# Side-chain replacements in a nanobody against TusA

The target is the sulfurtransferase TusA from Rhodospirillales.

Target sequence: MSEILLDARGLTCPLPVLKANRMLRGLAPGARLRVIATDRASVADFQAFCRETGHALIAFGEEGGTLSFVIRRRQETDAASHSRP

Starting nanobody, numbered sequentially along the chain: QLQLVESGGGLVQAGGSLRLSCTASGSVLYMGWFRQGPGKEREFVAYIFVGVGRTYYADSVKGRFTISRDNAKNTLYLQMNSLKSEDTAVYYCAADYKRDGDYYEVWGKGTRVTVSS

All structures and effects on binding are a computational model's estimates, presumably reasonable but not measured.

## p.Lys98Ser

Binder Lys98 has no steady contact with the target. Replacing it with serine is predicted to be damaging, so the starting design remains the parent sequence. The candidate cannot be placed reliably on the target, and the contacts do not explain why.

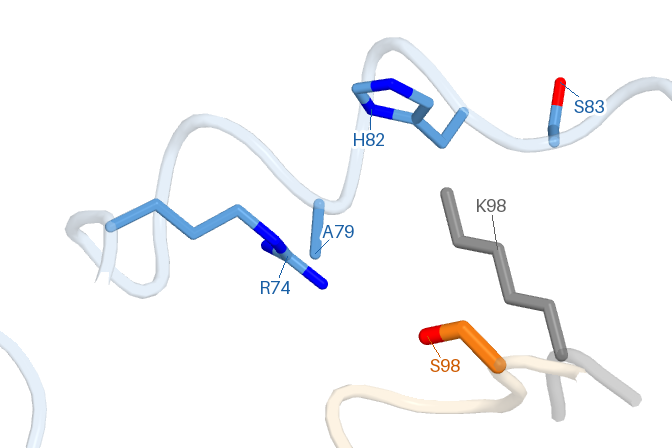
The p.Lys98Ser candidate is overlaid on the parent pose, with the old side chain gray, the new one orange, and target Arg74, Ala79, His82 and Ser83 blue. The close-ups each come from a single predicted structure, whose polar contacts are dashed; the description keeps to bonds found in a majority of the models.

## p.Leu29Asp

Binder Leu29 rests against target Phe49, Glu52 and Thr53. Aspartate here is predicted to be damaging and is dropped. No dependable binding mode emerges, perhaps because target Glu52 repels the new negative charge.

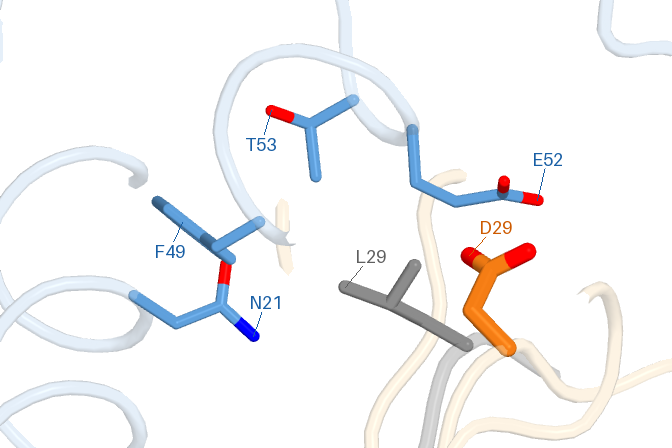
The p.Leu29Asp candidate is overlaid on the parent pose near target Phe49, Glu52 and Thr53.

## p.Asp102Asn

Binder Asp102 forms a salt bridge with target Arg73. The replacement is predicted to be damaging, and aspartate stays. The complex becomes uncertain, possibly because asparagine keeps the shape but loses the charge.

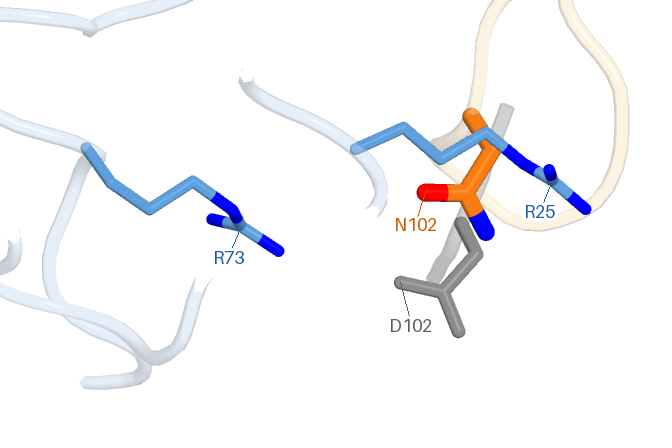
Replacement p.Asp102Asn is shown with target Arg25 and Arg73.

## p.Arg54Leu

Binder Arg54 makes a salt bridge to target Asp45. Leucine, predicted to be damaging, is not kept. The candidate has no convincing placement, and its hydrocarbon side chain probably leaves the target carboxylate without a partner.

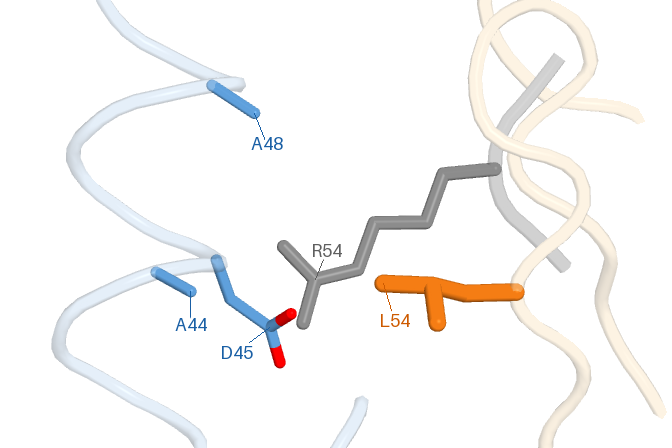
Target Ala44, Asp45 and Ala48 appear beside p.Arg54Leu.

## p.Lys98Arg

Binder Lys98, which lacks a steady partner, becomes arginine. This is predicted to be tolerated, with no gain, so lysine remains. The modelled arrangement is unreliable, but one long, positive side chain plausibly substitutes for another.

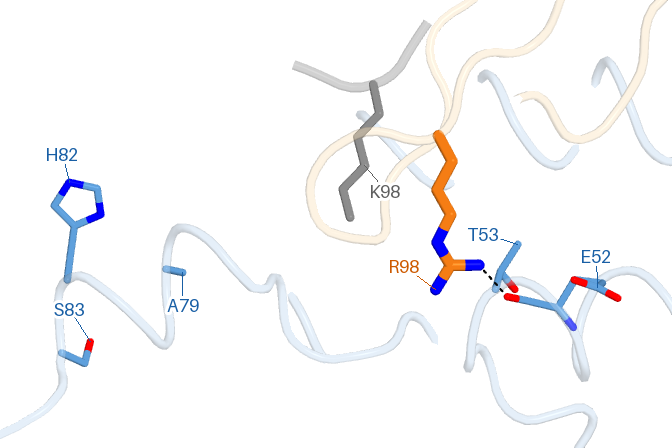
Replacement p.Lys98Arg is drawn with target Glu52, Thr53, Ala79, His82 and Ser83.

## p.Tyr30Leu, p.Phe49Met and p.Asp100Gly

Binder Tyr30 contacts target Val17 and Leu18, binder Phe49 lies against target Ala48, Phe49 and Glu52, and binder Asp100 has no lasting contact. Together the replacements are predicted to be advantageous, and this candidate becomes the parent sequence.

The nanobody shifts. Leu30 meets target Glu52, Met49 keeps its predecessor's partners, and Gly100 grazes target Glu76. Binder Gly51 and Val52 gain backbone hydrogen bonds to target Glu52, and binder Phe44 reaches target Leu18, while binder Tyr103 loses its backbone bond to target Arg25. Smaller side chains may permit a better seating, but no single replacement can be credited.

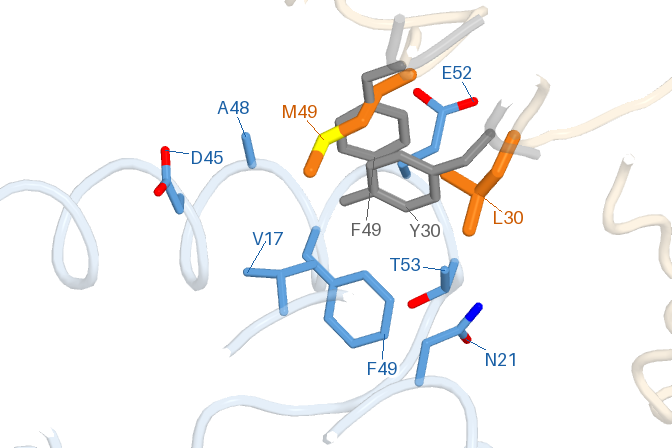
Replacements p.Phe49Met and p.Tyr30Leu are shown with target Val17, Ala48, Phe49, Glu52 and Thr53.

## p.Arg54Lys

Binder Arg54 now lies along target Ala44 and Ala48 while pairing with Asp45. Lysine is predicted to be tolerated, and the parent sequence is unchanged. Lys54 contacts target Asp45 and preserves that salt bridge, which seems sufficient even though binder Glu105 loses its bridge to target Arg22.

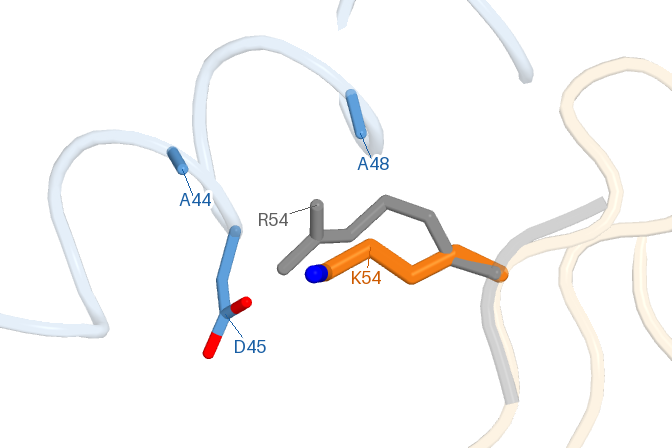
Replacement p.Arg54Lys appears with target Ala44, Asp45 and Ala48.

## p.Val50Asp, p.Arg54Ser and p.Asp96Phe

Binder Val50 brushes target Glu52, and binder Arg54 pairs with target Asp45. Binder Asp96 hydrogen-bonds to target Asn21 and forms a salt bridge with Arg25. The combination is predicted to be severely damaging and is discarded. No reliable complex results. Removing two salt bridges is a likely cause, although the three effects cannot be separated.

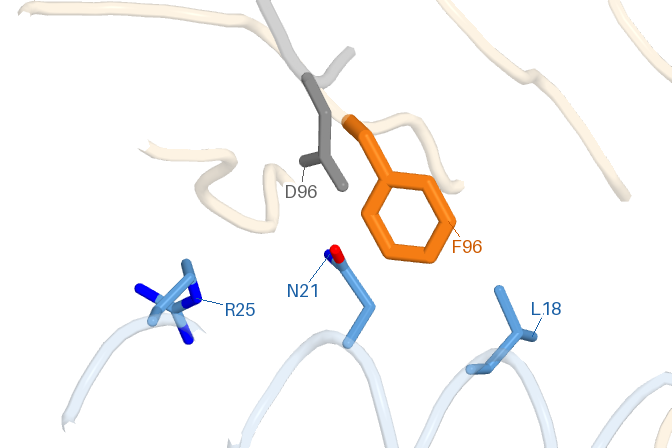
Target Leu18, Asn21 and Arg25 are drawn around p.Asp96Phe.

## p.Tyr104Glu

Binder Tyr104 makes only glancing contact with target Arg25. Glutamate is predicted to be strongly damaging, so tyrosine stays. The candidate's placement is uncertain, and so small a contact does not explain the loss. The ring may instead support the binder's own loop.

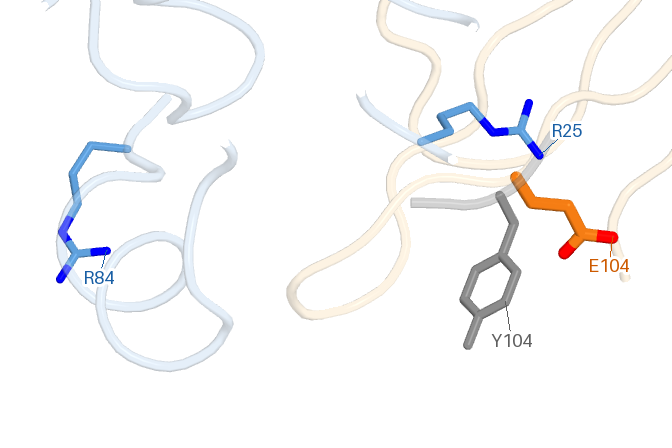
Replacement p.Tyr104Glu is shown with target Arg25 and Arg84.

## p.Leu29Asn

In the current parent sequence, binder Leu29 only skims target Glu52 and Thr53. Asparagine is predicted to be advantageous and is carried forward. Asn29 settles against target Glu52 and hydrogen-bonds to its backbone. A neutral amide can donate this bond without the repulsion suspected for aspartate, though aspartate was tried before the nanobody shifted.

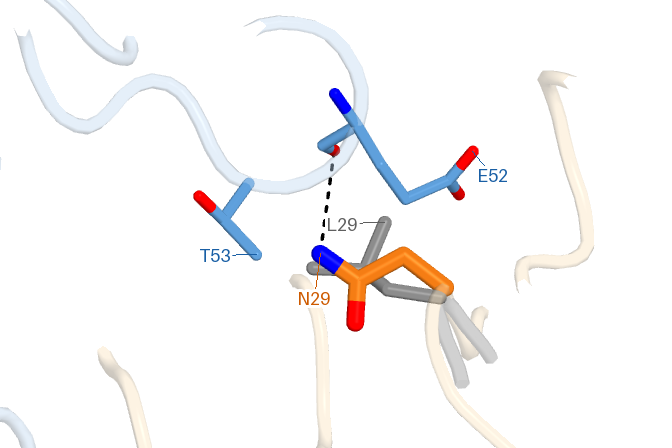
Target Glu52 and Thr53 appear beside p.Leu29Asn.

## p.Tyr103Arg

Binder Tyr103 hydrogen-bonds to target Asn21 and His55 and rests on Arg25 and His55. The change to arginine is predicted to be damaging and is not adopted. Arg103 gives up these contacts and lies against target Arg74, where the like charges probably repel.

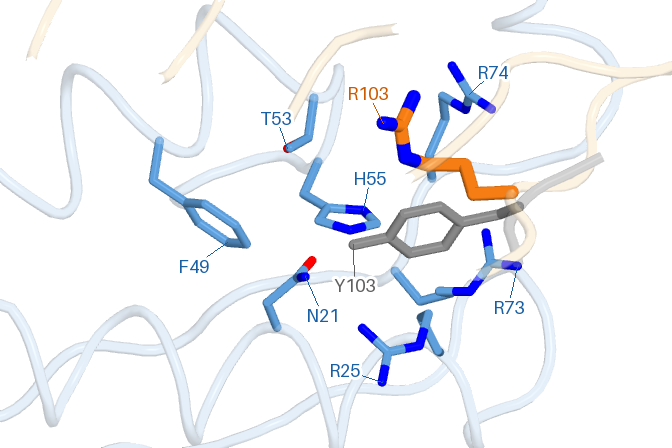
Replacement p.Tyr103Arg is drawn with target Asn21, Arg25, His55 and Arg74.

## p.Tyr103His

The same binder tyrosine, touching target Asn21, Arg25 and His55, becomes histidine. Predicted to be tolerated, this replacement does not displace the parent sequence. His103 contacts target Arg25, Thr53 and His55, and binder Asp102 regains a salt bridge to target Arg73. The retained ring and this bridge may offset the lost hydrogen bonds.

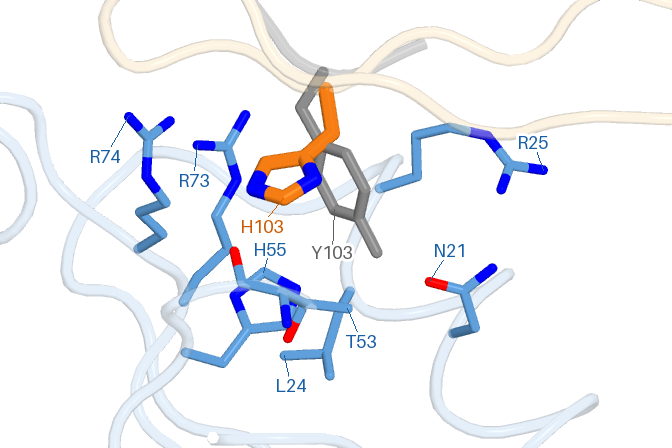
Replacement p.Tyr103His appears with target Asn21, Arg25, Thr53, His55 and Arg73.

## p.Lys98Phe

Binder Lys98 still has no consistent target contact. Phenylalanine is predicted to be highly advantageous and enters the parent sequence.

Its ring lies against target Thr53 and Arg74. Binder Val52 and Tyr103 gain packing against target Glu52 and Asn21, respectively, and binder Gly101 gains a backbone hydrogen bond to target Arg73. Binder Leu30 leaves target Glu52. A rigid ring probably anchors the loop on a surface that serine is too short to reach and flexible, positive side chains suit poorly.

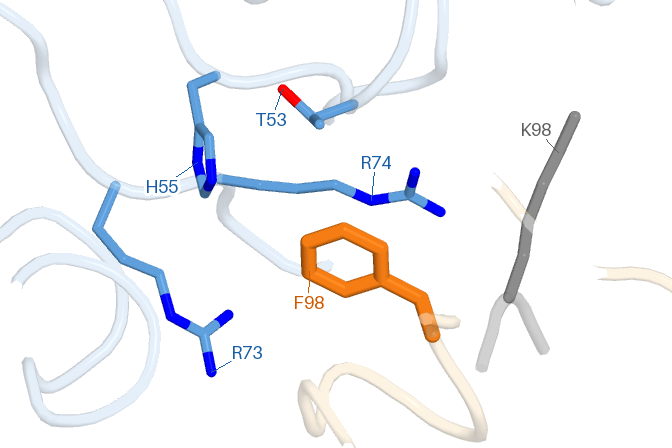
Target Thr53, His55, Arg73 and Arg74 are drawn around p.Lys98Phe.

## p.Gly101Tyr

Binder Gly101 makes a backbone hydrogen bond to target Arg73. Tyrosine is predicted to be tolerated without benefit, so glycine remains. Tyr101 keeps the bond and touches target Pro29, Gln75 and Glu76, while binder Val52 reaches target Arg51. These added contacts may be too peripheral to matter.

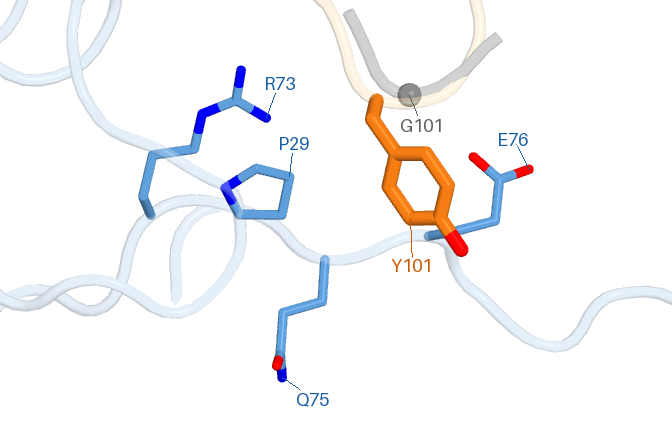
Replacement p.Gly101Tyr is shown with target Pro29, Arg73, Gln75 and Glu76.

## p.Arg54Leu in the current parent sequence

Binder Arg54 still pairs with target Asp45 and contacts Ala48. Leucine is again predicted to be damaging, and arginine is retained. Leu54 scarcely reaches target Ala48. New contacts from binder Val52 to target Arg51 and binder Phe98 to target His55 apparently cannot make up for the salt bridge.

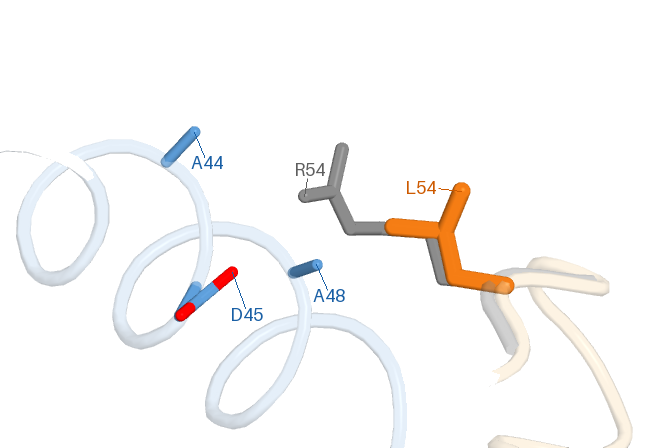
Replacement p.Arg54Leu is drawn with target Ala44, Asp45 and Ala48.

## p.Met49Phe

Binder Met49 sits against Ala48, Phe49 and Glu52 on a target helix. Restoring phenylalanine is predicted to be tolerated, and the parent sequence keeps methionine. The ring holds the same partners and adds target Val17, while binder Val52 touches target Arg51. Either hydrophobic side chain seems to fill this site.

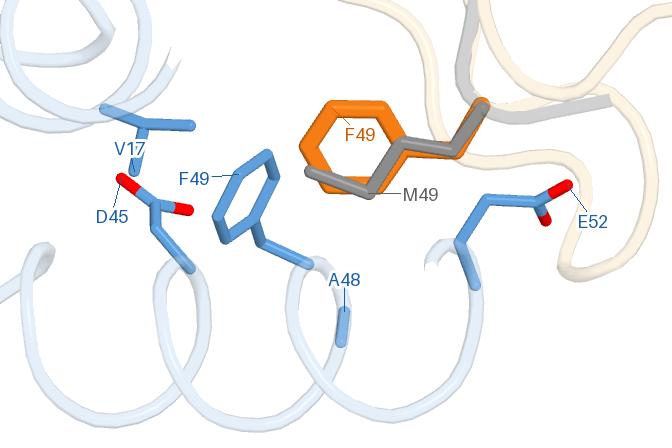
Target Val17, Ala48, Phe49 and Glu52 appear beside p.Met49Phe.

## p.Met49Lys, p.Gly51Asn and p.Tyr56His

Binder Met49 covers target Ala48, Phe49 and Glu52, and binder Gly51 has a backbone bond to that glutamate. Binder Tyr56 contacts target Cys13 and Pro14 and hydrogen-bonds to Asp45. This set is predicted to be severely damaging and is dropped. No trustworthy arrangement emerges. A buried charge, lost glycine flexibility and a shorter aromatic side chain could each contribute.

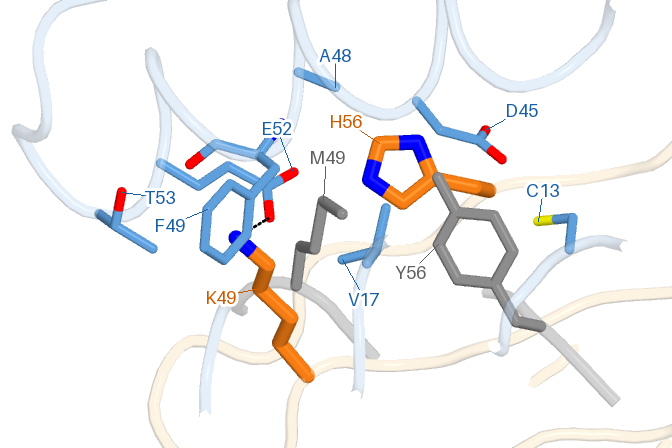
Replacements p.Met49Lys and p.Tyr56His are shown with target Cys13, Asp45, Ala48, Phe49 and Glu52.

## p.Met49His

Here binder Met49, against target Ala48, Phe49 and Glu52, changes alone. Histidine is predicted to be strongly damaging, so methionine stays. The candidate cannot be positioned with confidence. Because phenylalanine fits, histidine's polarity is a likelier cause than its ring shape.

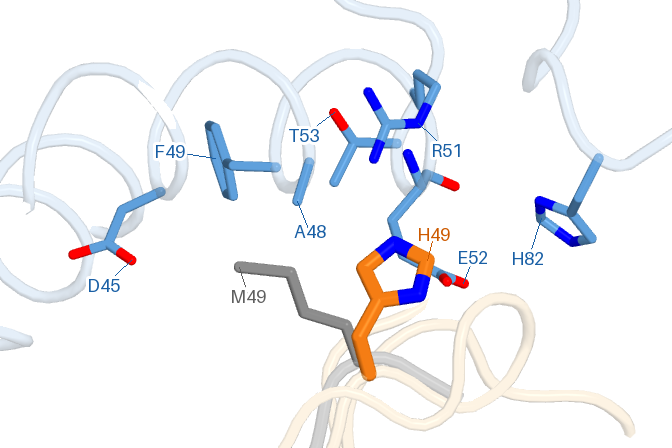
The p.Met49His candidate is overlaid on the parent pose near target Ala48, Phe49 and Glu52.

## The resulting design and what TusA favors

The best design carries p.Leu29Asn, p.Tyr30Leu, p.Phe49Met, p.Lys98Phe and p.Asp100Gly, a combination predicted to be highly advantageous over the start.

Final sequence: QLQLVESGGGLVQAGGSLRLSCTASGSVNLMGWFRQGPGKEREFVAYIMVGVGRTYYADSVKGRFTISRDNAKNTLYLQMNSLKSEDTAVYYCAADYFRGGDYYEVWGKGTRVTVSS

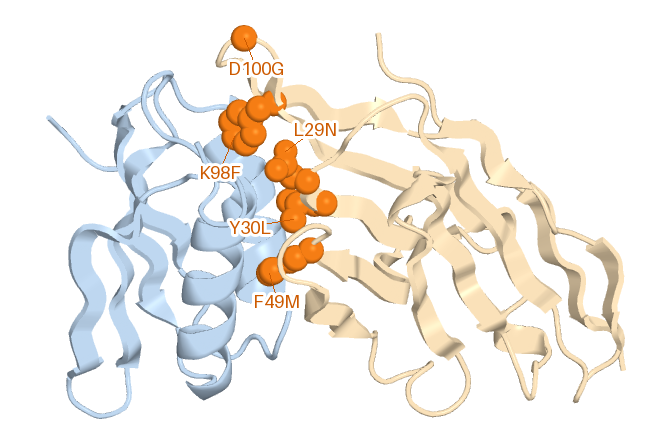
The final complex shows the target in pale blue and the binder in pale orange, with side chains that differ from the start as orange spheres.

The predictions favor hydrophobic packing surrounded by matched polar groups. Binder position 49 suits methionine or phenylalanine against the target helix, and position 98 suits phenylalanine against target Thr53 and Arg74. Position 54 calls for arginine or lysine opposite target Asp45, position 29 for a neutral amide at the backbone of target Glu52, and position 103 for tyrosine or histidine beside target Arg25 and His55.

Other modelled contacts are not tested singly. Binder Phe44, Tyr47 and Tyr56 together cover target Cys13, Pro14 and Leu18. Binder Asp96 and Glu105 pair with target Arg25, and binder Gly51 and Val52 make backbone bonds to target Glu52.

In the binder, the predictions disfavor polar side chains at 49, loss of charge at 54 or 102, acids at 29 or 104, serine at 98 and arginine at 103. Extra contact alone, as at 101, brings no expected gain in binding.